Researcher: The target is a bacterial DUF1599 domain-containing protein: MNKVEIHKEICNTLHDTYKAKNADYGDSFSKVRQEYPKAILIRLMDKLERLKRLYEIDYEPQVDESINDTLLDLANYAILELIEREAE

The starting nanobody, numbered sequentially like the target, is: DVQLVESGGGLVQAGGSLRLSCAASGFTYDDYDDYWGRQAPGKGREWVSGISWSGGFTAYASSVKGRFTISRDNAKNTLYLQMNNLKPEDTALYYCAKIVYESGGFRLYWGQGTQVTVSS

Modelled complex:
């Protein structure tokens, strides 16, 4: 699969994750954001600190999988904030 | 079941210091962020400070930056707010909050608060 197709598949994975979470809890992120507007920044920074620590560990399959999961989390949280900004 | 209890509030003269604590019970999550908020009489709630789960990132409202310090002792499950150089405008009900990130959503927990009164 070429890189254009890989990019599309990652975007589809992120979308499926969002659909599942939104169906379960509705606008829970919107409600948190109303009370704590900077919550997204703190959450993103936490994922970056986790990623930094994972890159300091020697390669193992579980570390590599954890890096991928952390990157996907970062992307989804960023998209959540973009959605709120667009809907404003 | 989940309970957050603040302590350490009271009456203090301007320029003084207080240290607030937030103890959690019945709280079994291990991936969440901690926050302090406050509510002055007749006003809406105001975000004060936050700290990430790892402890690697802190943030402050501009009105308290340089005077307040958020910290957490994970061994004691206790969140702290060190408040220095207190001003009358810091008078408020101070409450801690936790935002838990679960599969399927976000959960917000908060306590009932502890009163801080700063006299001029």
């Amino acid at each position: 699969m070429n890189k254009v197709e890989i990019h599309k598949e990652i975007c589809n994975t992120l979308h499926d994750t969002y659909k599942a979470k939104n169906a379960d809890y509705g606008d829970s992120f919107s409600k948190v954001r109303q009370e704590y507007p900077k919550a997204i920044l703190i959450r993103l920074m936490d994922k970056l600190e986790r990623l930094k620590r994972l890159y300091e560990i020697d390669y193992e399959p579980q570390v590599d999988e954890s890096i991928n999961d952390t990157l996907l989390d970062l992307a989804n949280y960023a998209i959540l904030e973009l959605i709120e900004r667009e809907a404003e | 079941d989940v309970q957050l209890v603040e302590s350490g509030g009271g009456l203090v003269q301007a320029g003084g210091s207080l240290r607030l604590s937030c103890a959690a019970s019945g709280f079994t999550y291990d991936d969440y962020d901690d926050y302090w908020g406050r509510q002055a009489p007749g006003k809406g709630r105001e975000w004060v400070s936050g700290i990430s789960w790892s402890g690697g990132f802190t943030a402050y409202a501009s009105s308290v930056k340089g005077r307040f310090t958020i910290s957490r002792d994970n061994a004691k499950n206790t969140l702290y707010l060190q408040m220095n150089n207190l001003k009358p405008e810091d008078t408020a009900l101070y409450y801690c909050a936790k935002i838990v990130y679960e599969s399927g959503g976000f959960r917000l927990y908060w306590g009932q608060g502890t009163q801080v009164t700063v006299s001029s």

Modeller: All structures here, and all verdicts on whether binding rises, falls or holds, are computed rather than measured.

Researcher: What does E to D at position 102, in the binder's CDR3, do?

Modeller: Predicted binding is about the same, so the start remains the running best. Both acids only graze target Y25, so shortening the side chain seems to disturb little.

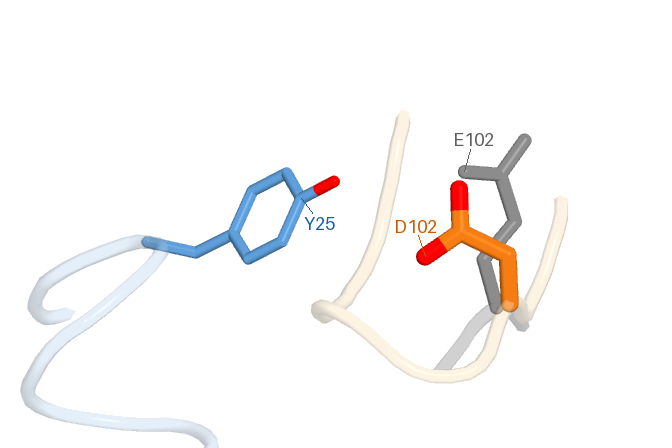
E to D at position 102 beside target Y25, with the old side chain gray, the new one orange and the target blue. In every panel, a dashed line is a polar contact in that particular model; the text follows the consensus of the predictions, so the two can differ.

Researcher: And S to K at position 52, in CDR2?

Modeller: That is a large predicted loss, and the swap is dropped. S52 rests against target D46. Lysine might seem a natural partner for that acid, but no reliable pose emerges, so a lack of room is only a guess.

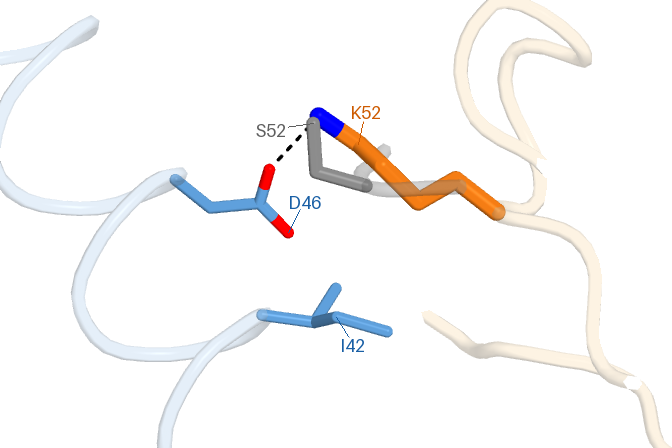
S to K at position 52, with target I42 and D46.

Researcher: How about Y to R at position 32 in CDR1, with G to R at position 104 and R to Y at position 107 in CDR3?

Modeller: Predicted binding hardly moves, and none is kept. The old residues only brush the target: Y32 at R43, G104 at K21, D24 and Y25, and R107 at Y25. Of their replacements, R104 skims target Y25 and the others find no lasting partner.

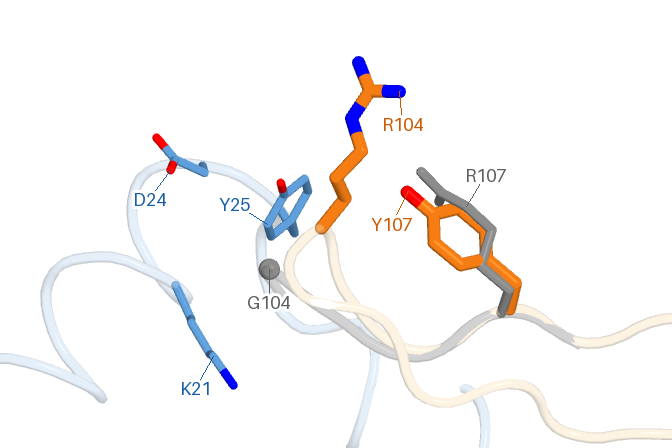
G to R at position 104 and R to Y at position 107, with target K21, D24 and Y25.

Researcher: What about S to N at position 52, E to D at position 102 and G to P at position 104?

Modeller: This is a better predicted binder and becomes the running best. N52 hydrogen-bonds to target D46 and E49, while binder S54 trades its bonds to D46 for one to E49. P104 settles against target T17, Y18, K21 and L80. D102 now makes a salt bridge with target K21 and a hydrogen bond with Y25, and binder S103 bonds to target D73. Since D102 alone changed little, proline may shape the loop to position it, but the step isolates no swap.

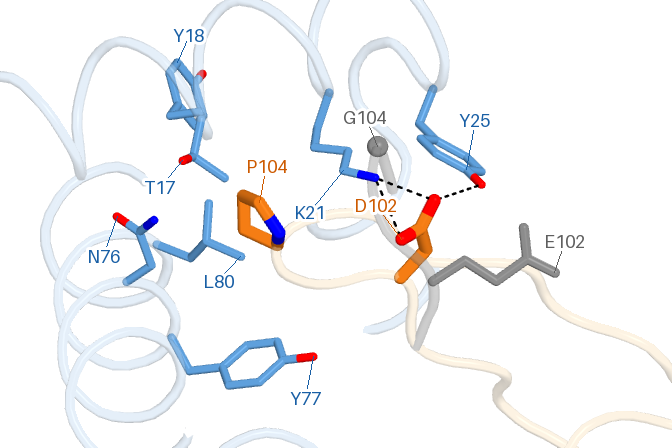
G to P at position 104 and E to D at position 102, the old binder overlaid on the new pose, with target T17, Y18, K21, Y25 and L80.

Researcher: Within CDR3, what comes of I to L at position 99 and F to D at position 106?

Modeller: Predicted binding is weaker, so both are dropped. L99 keeps target V32 but exchanges Y36 for R43. F106 lay against target F29, V32, Y77 and L80, its backbone bonded to S28; D106 instead pairs with R43 and bonds to Y77. Binder D31 loses its salt bridges to target R43 and K47. A charge probably suits this largely nonpolar patch poorly, though leucine may share the blame.

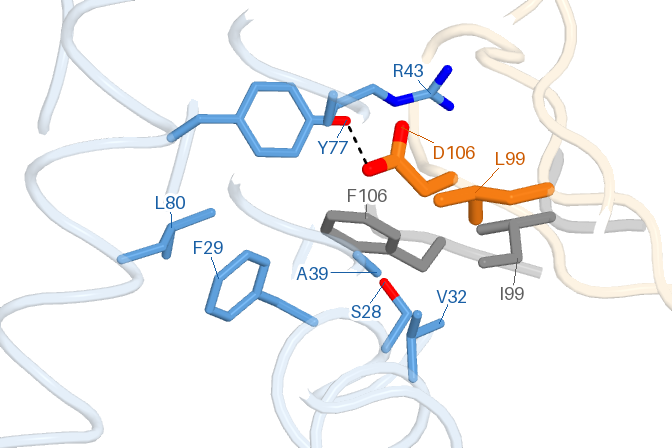
F to D at position 106 and I to L at position 99, with target F29, V32, R43, Y77 and L80.

Researcher: And S to G at position 103, in the same loop?

Modeller: A predicted gain, carried forward. Serine touched target D73 and Y77, hydrogen-bonding to D73; glycine bonds to Y77 through its backbone. Its flexibility may let the loop sit more comfortably, even though binder Y101 loses target Y77 and binder P104 loses target Y18.

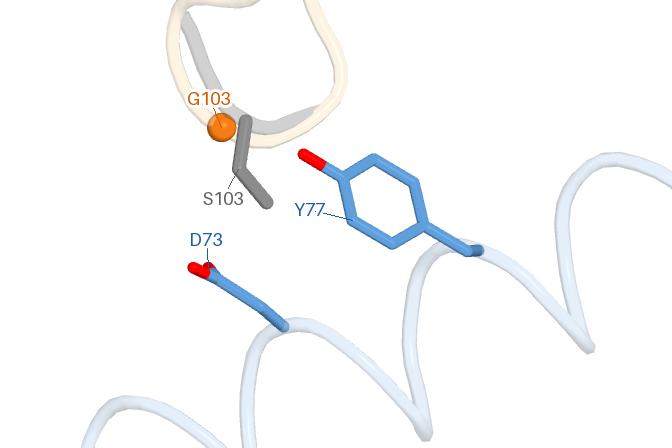
S to G at position 103, with target D73 and Y77.

Researcher: What do G to R at position 105 and R to K at position 107 do?

Modeller: They make a much poorer predicted binder and are discarded. Position 105 barely reaches the target either way, and K107 loses arginine's faint touch on target Y25. Nearby, binder D102 loses its hydrogen bond and packing with Y25, so the pair may unsettle CDR3.

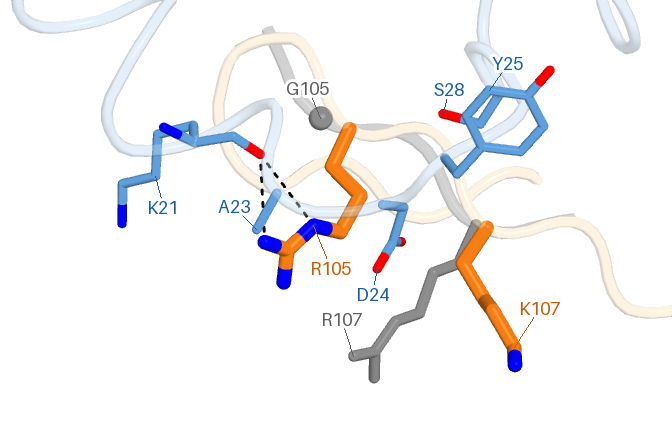
G to R at position 105 and R to K at position 107, with target K21, D24, Y25 and S28.

Researcher: What about a swap in each CDR: D to M at position 33, F to L at position 57 and G to I at position 103?

Modeller: Predicted binding is far weaker, and the running best stands. D33 touched target I42 and paired with R43, F57 lay on target M45, and G103 bonded to target Y77. The variant cannot be placed with confidence, so contacts cannot say which swap hurts.

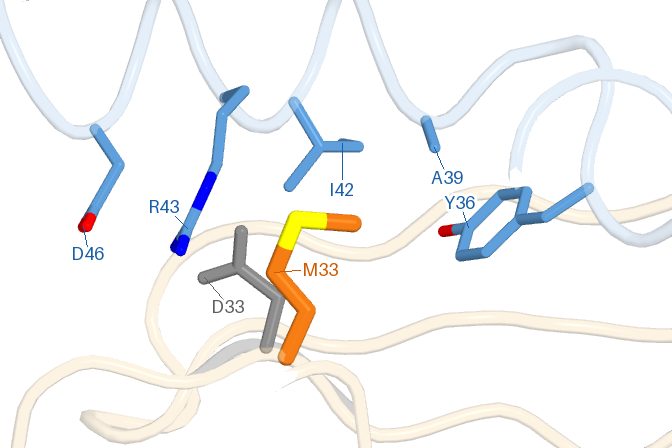
D to M at position 33, with target I42, R43 and D46.

Researcher: And Y to F at position 35 in CDR1, G to Y at position 56 in CDR2 and D to Q at position 102?

Modeller: The step is a predicted loss and is not kept. F35 holds target Y36 but trades A39 and I42 for E35. Y56 finds no steady partner, where glycine grazed target E49. Neutral Q102 keeps target Y25 but forfeits the K21 salt bridge. Binder N52 and S54 also lose their bonds to target E49. Any of these could contribute.

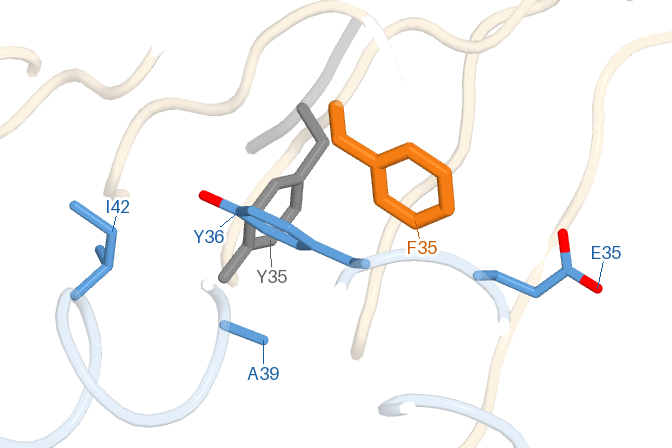
Y to F at position 35, with target E35, Y36, A39 and I42.

Researcher: How does F to V at position 106 fare?

Modeller: Predicted binding is stronger, giving a new running best. Valine keeps the backbone bond to target S28 and the contact with F29, while giving up V32, Y77 and L80. Binder Y101 regains target Y77, and binder P104 adds target Y18 and N76. A smaller nonpolar residue may let its neighbours draw closer.

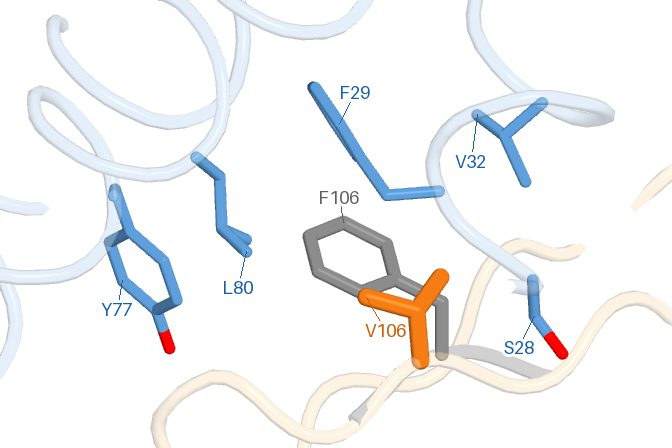
F to V at position 106, with target S28, F29, V32, Y77 and L80.

Researcher: What of N to L at position 52 and W to P at position 53 in CDR2, plus R to K at position 107?

Modeller: That is a poorer predicted binder, so it is set aside. L52 touches target I42, M45, D46 and E49 but cannot make asparagine's hydrogen bonds to the acids. Position 53 only skims target D46 either way, and K107 loses arginine's packing against target Y25. Binder Y60 gains a backbone bond to target K38, apparently too little to compensate.

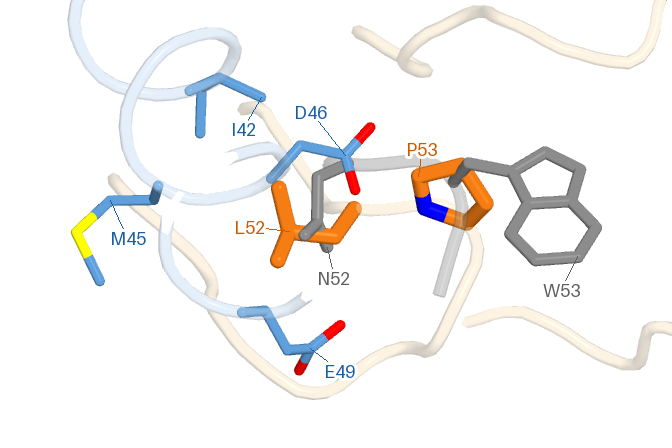
N to L at position 52 and W to P at position 53, with target I42, M45, D46 and E49.

Researcher: And P to E at position 104?

Modeller: The predicted loss is large, so proline stays. Glutamate keeps most of the same partners and hydrogen-bonds to target N76, but loses Y18. Packing also disappears between binder D102 and target K21, and binder A59 and target I42. Proline's rigid, nonpolar ring may be what holds this version of the loop in place.

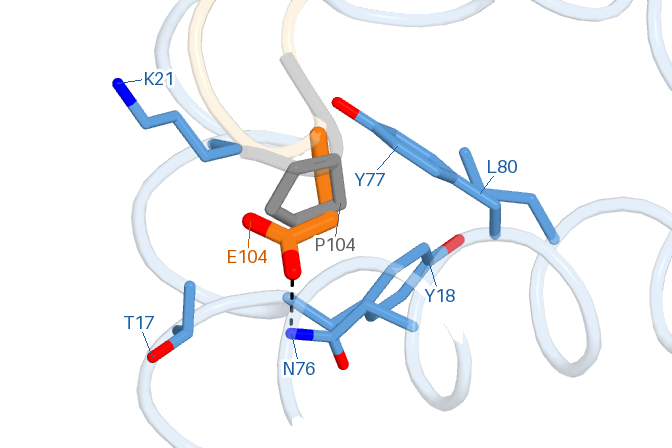
P to E at position 104, with target T17, Y18, K21, N76 and L80.

Researcher: What happens with F to I at position 57 and I to V at position 99?

Modeller: Together they bring a predicted gain and join the running best. I57 keeps target I42 and M45 but leaves L41; V99 keeps target V32 but leaves Y36. Binder framework residue W110 now meets target E35. Smaller nonpolar side chains may allow closer seating, though neither swap can be credited alone.

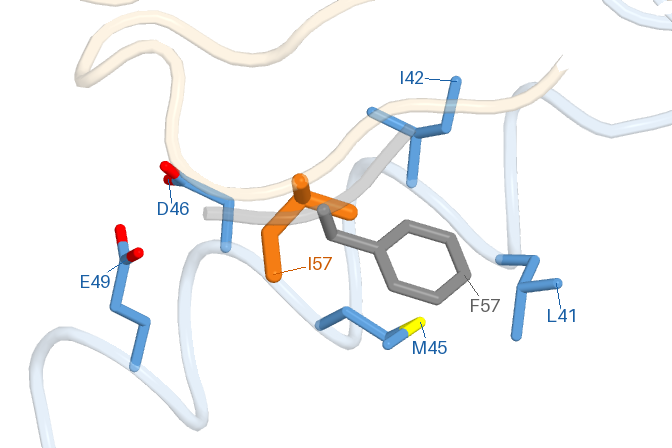
F to I at position 57, with target L41, I42 and M45.

Researcher: How about R to S at position 107?

Modeller: Predicted binding is essentially unchanged, and arginine stays. R107 leans on target Y25, whereas serine only brushes Y25 and S28, suggesting that this packing and the positive charge matter little.

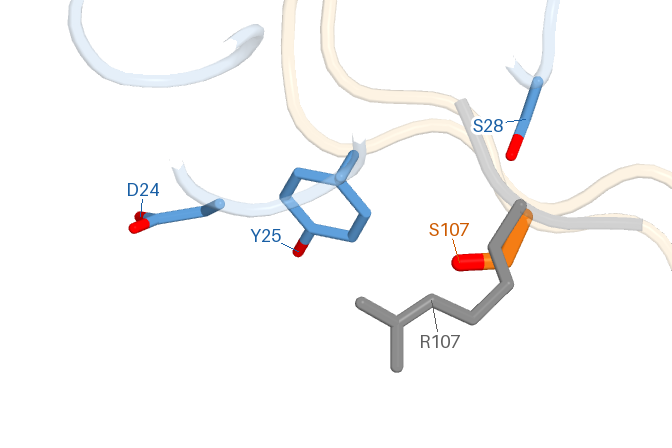
R to S at position 107, with target D24, Y25 and S28.

Researcher: And I to N at position 57?

Modeller: Predicted binding is much weaker, so isoleucine is retained. Asparagine keeps target M45 and bonds to E49, but leaves I42. Binder D33 also loses target I42, and binder Y35 loses target A39. A polar bond seems a poor substitute for covering this hydrophobic patch.

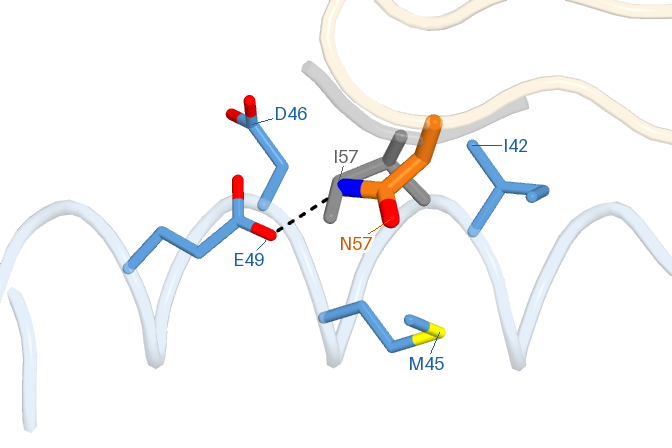
I to N at position 57, with target I42, M45, D46 and E49.

Researcher: What does R to P at position 107 do?

Modeller: It gives a far poorer predicted binder and is dropped. Proline still rests on target Y25, and binder L108 loses target V32, which hardly explains so large a loss. Since serine is tolerated, proline's backbone constraint is the likelier cause.

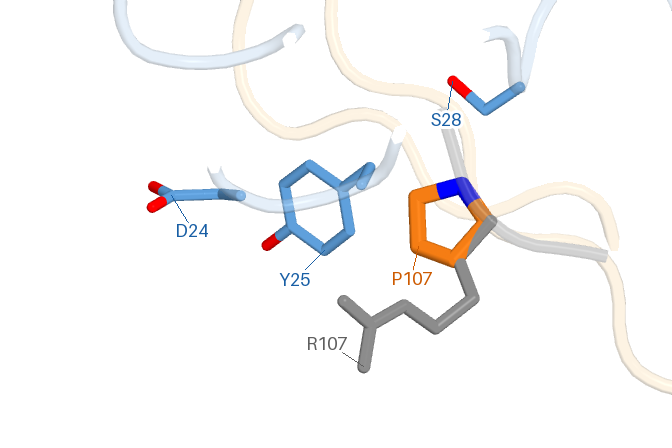
R to P at position 107, with target D24, Y25 and S28.

Researcher: Which design is best overall?

Modeller: The one carrying N52, I57, V99, D102, G103, P104 and V106. Its predicted binding is far stronger than the start's, and its interface is modelled with confidence: DVQLVESGGGLVQAGGSLRLSCAASGFTYDDYDDYWGRQAPGKGREWVSGINWSGGITAYASSVKGRFTISRDNAKNTLYLQMNNLKPEDTALYYCAKVVYDGPGVRLYWGQGTQVTVSS

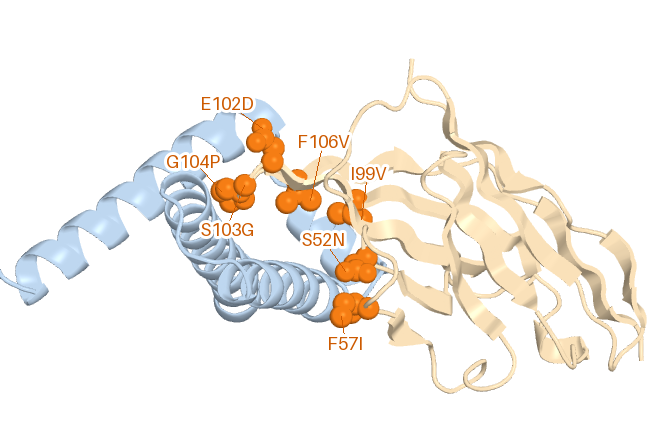
The whole final complex, with the target pale blue, the binder pale orange and side chains that differ from the start as orange spheres.

Researcher: So what does this target want from a binder?

Modeller: The predictions favor compact nonpolar side chains at binder positions 57, 99 and 106, facing target I42 and M45, V32, and F29 respectively. In CDR3 they favor glycine at 103 and proline at 104, by target Y77 and Y18. Hydrogen bonding from position 52 to target D46 and E49, and an acid at 102 for target K21, also appear helpful, though that evidence comes from combined swaps. Binder D31 and D33 pair with target R43 in both the starting and final models, while binder Y35 and W47 cover target Y36.

The predictions disfavor lysine at 52, asparagine at 57, glutamate at 104 and proline at 107, and less certainly arginine at 105 or aspartate at 106. Where a new hydrogen bond comes at the cost of nonpolar packing, as at 57 and 104, they favor keeping the packing.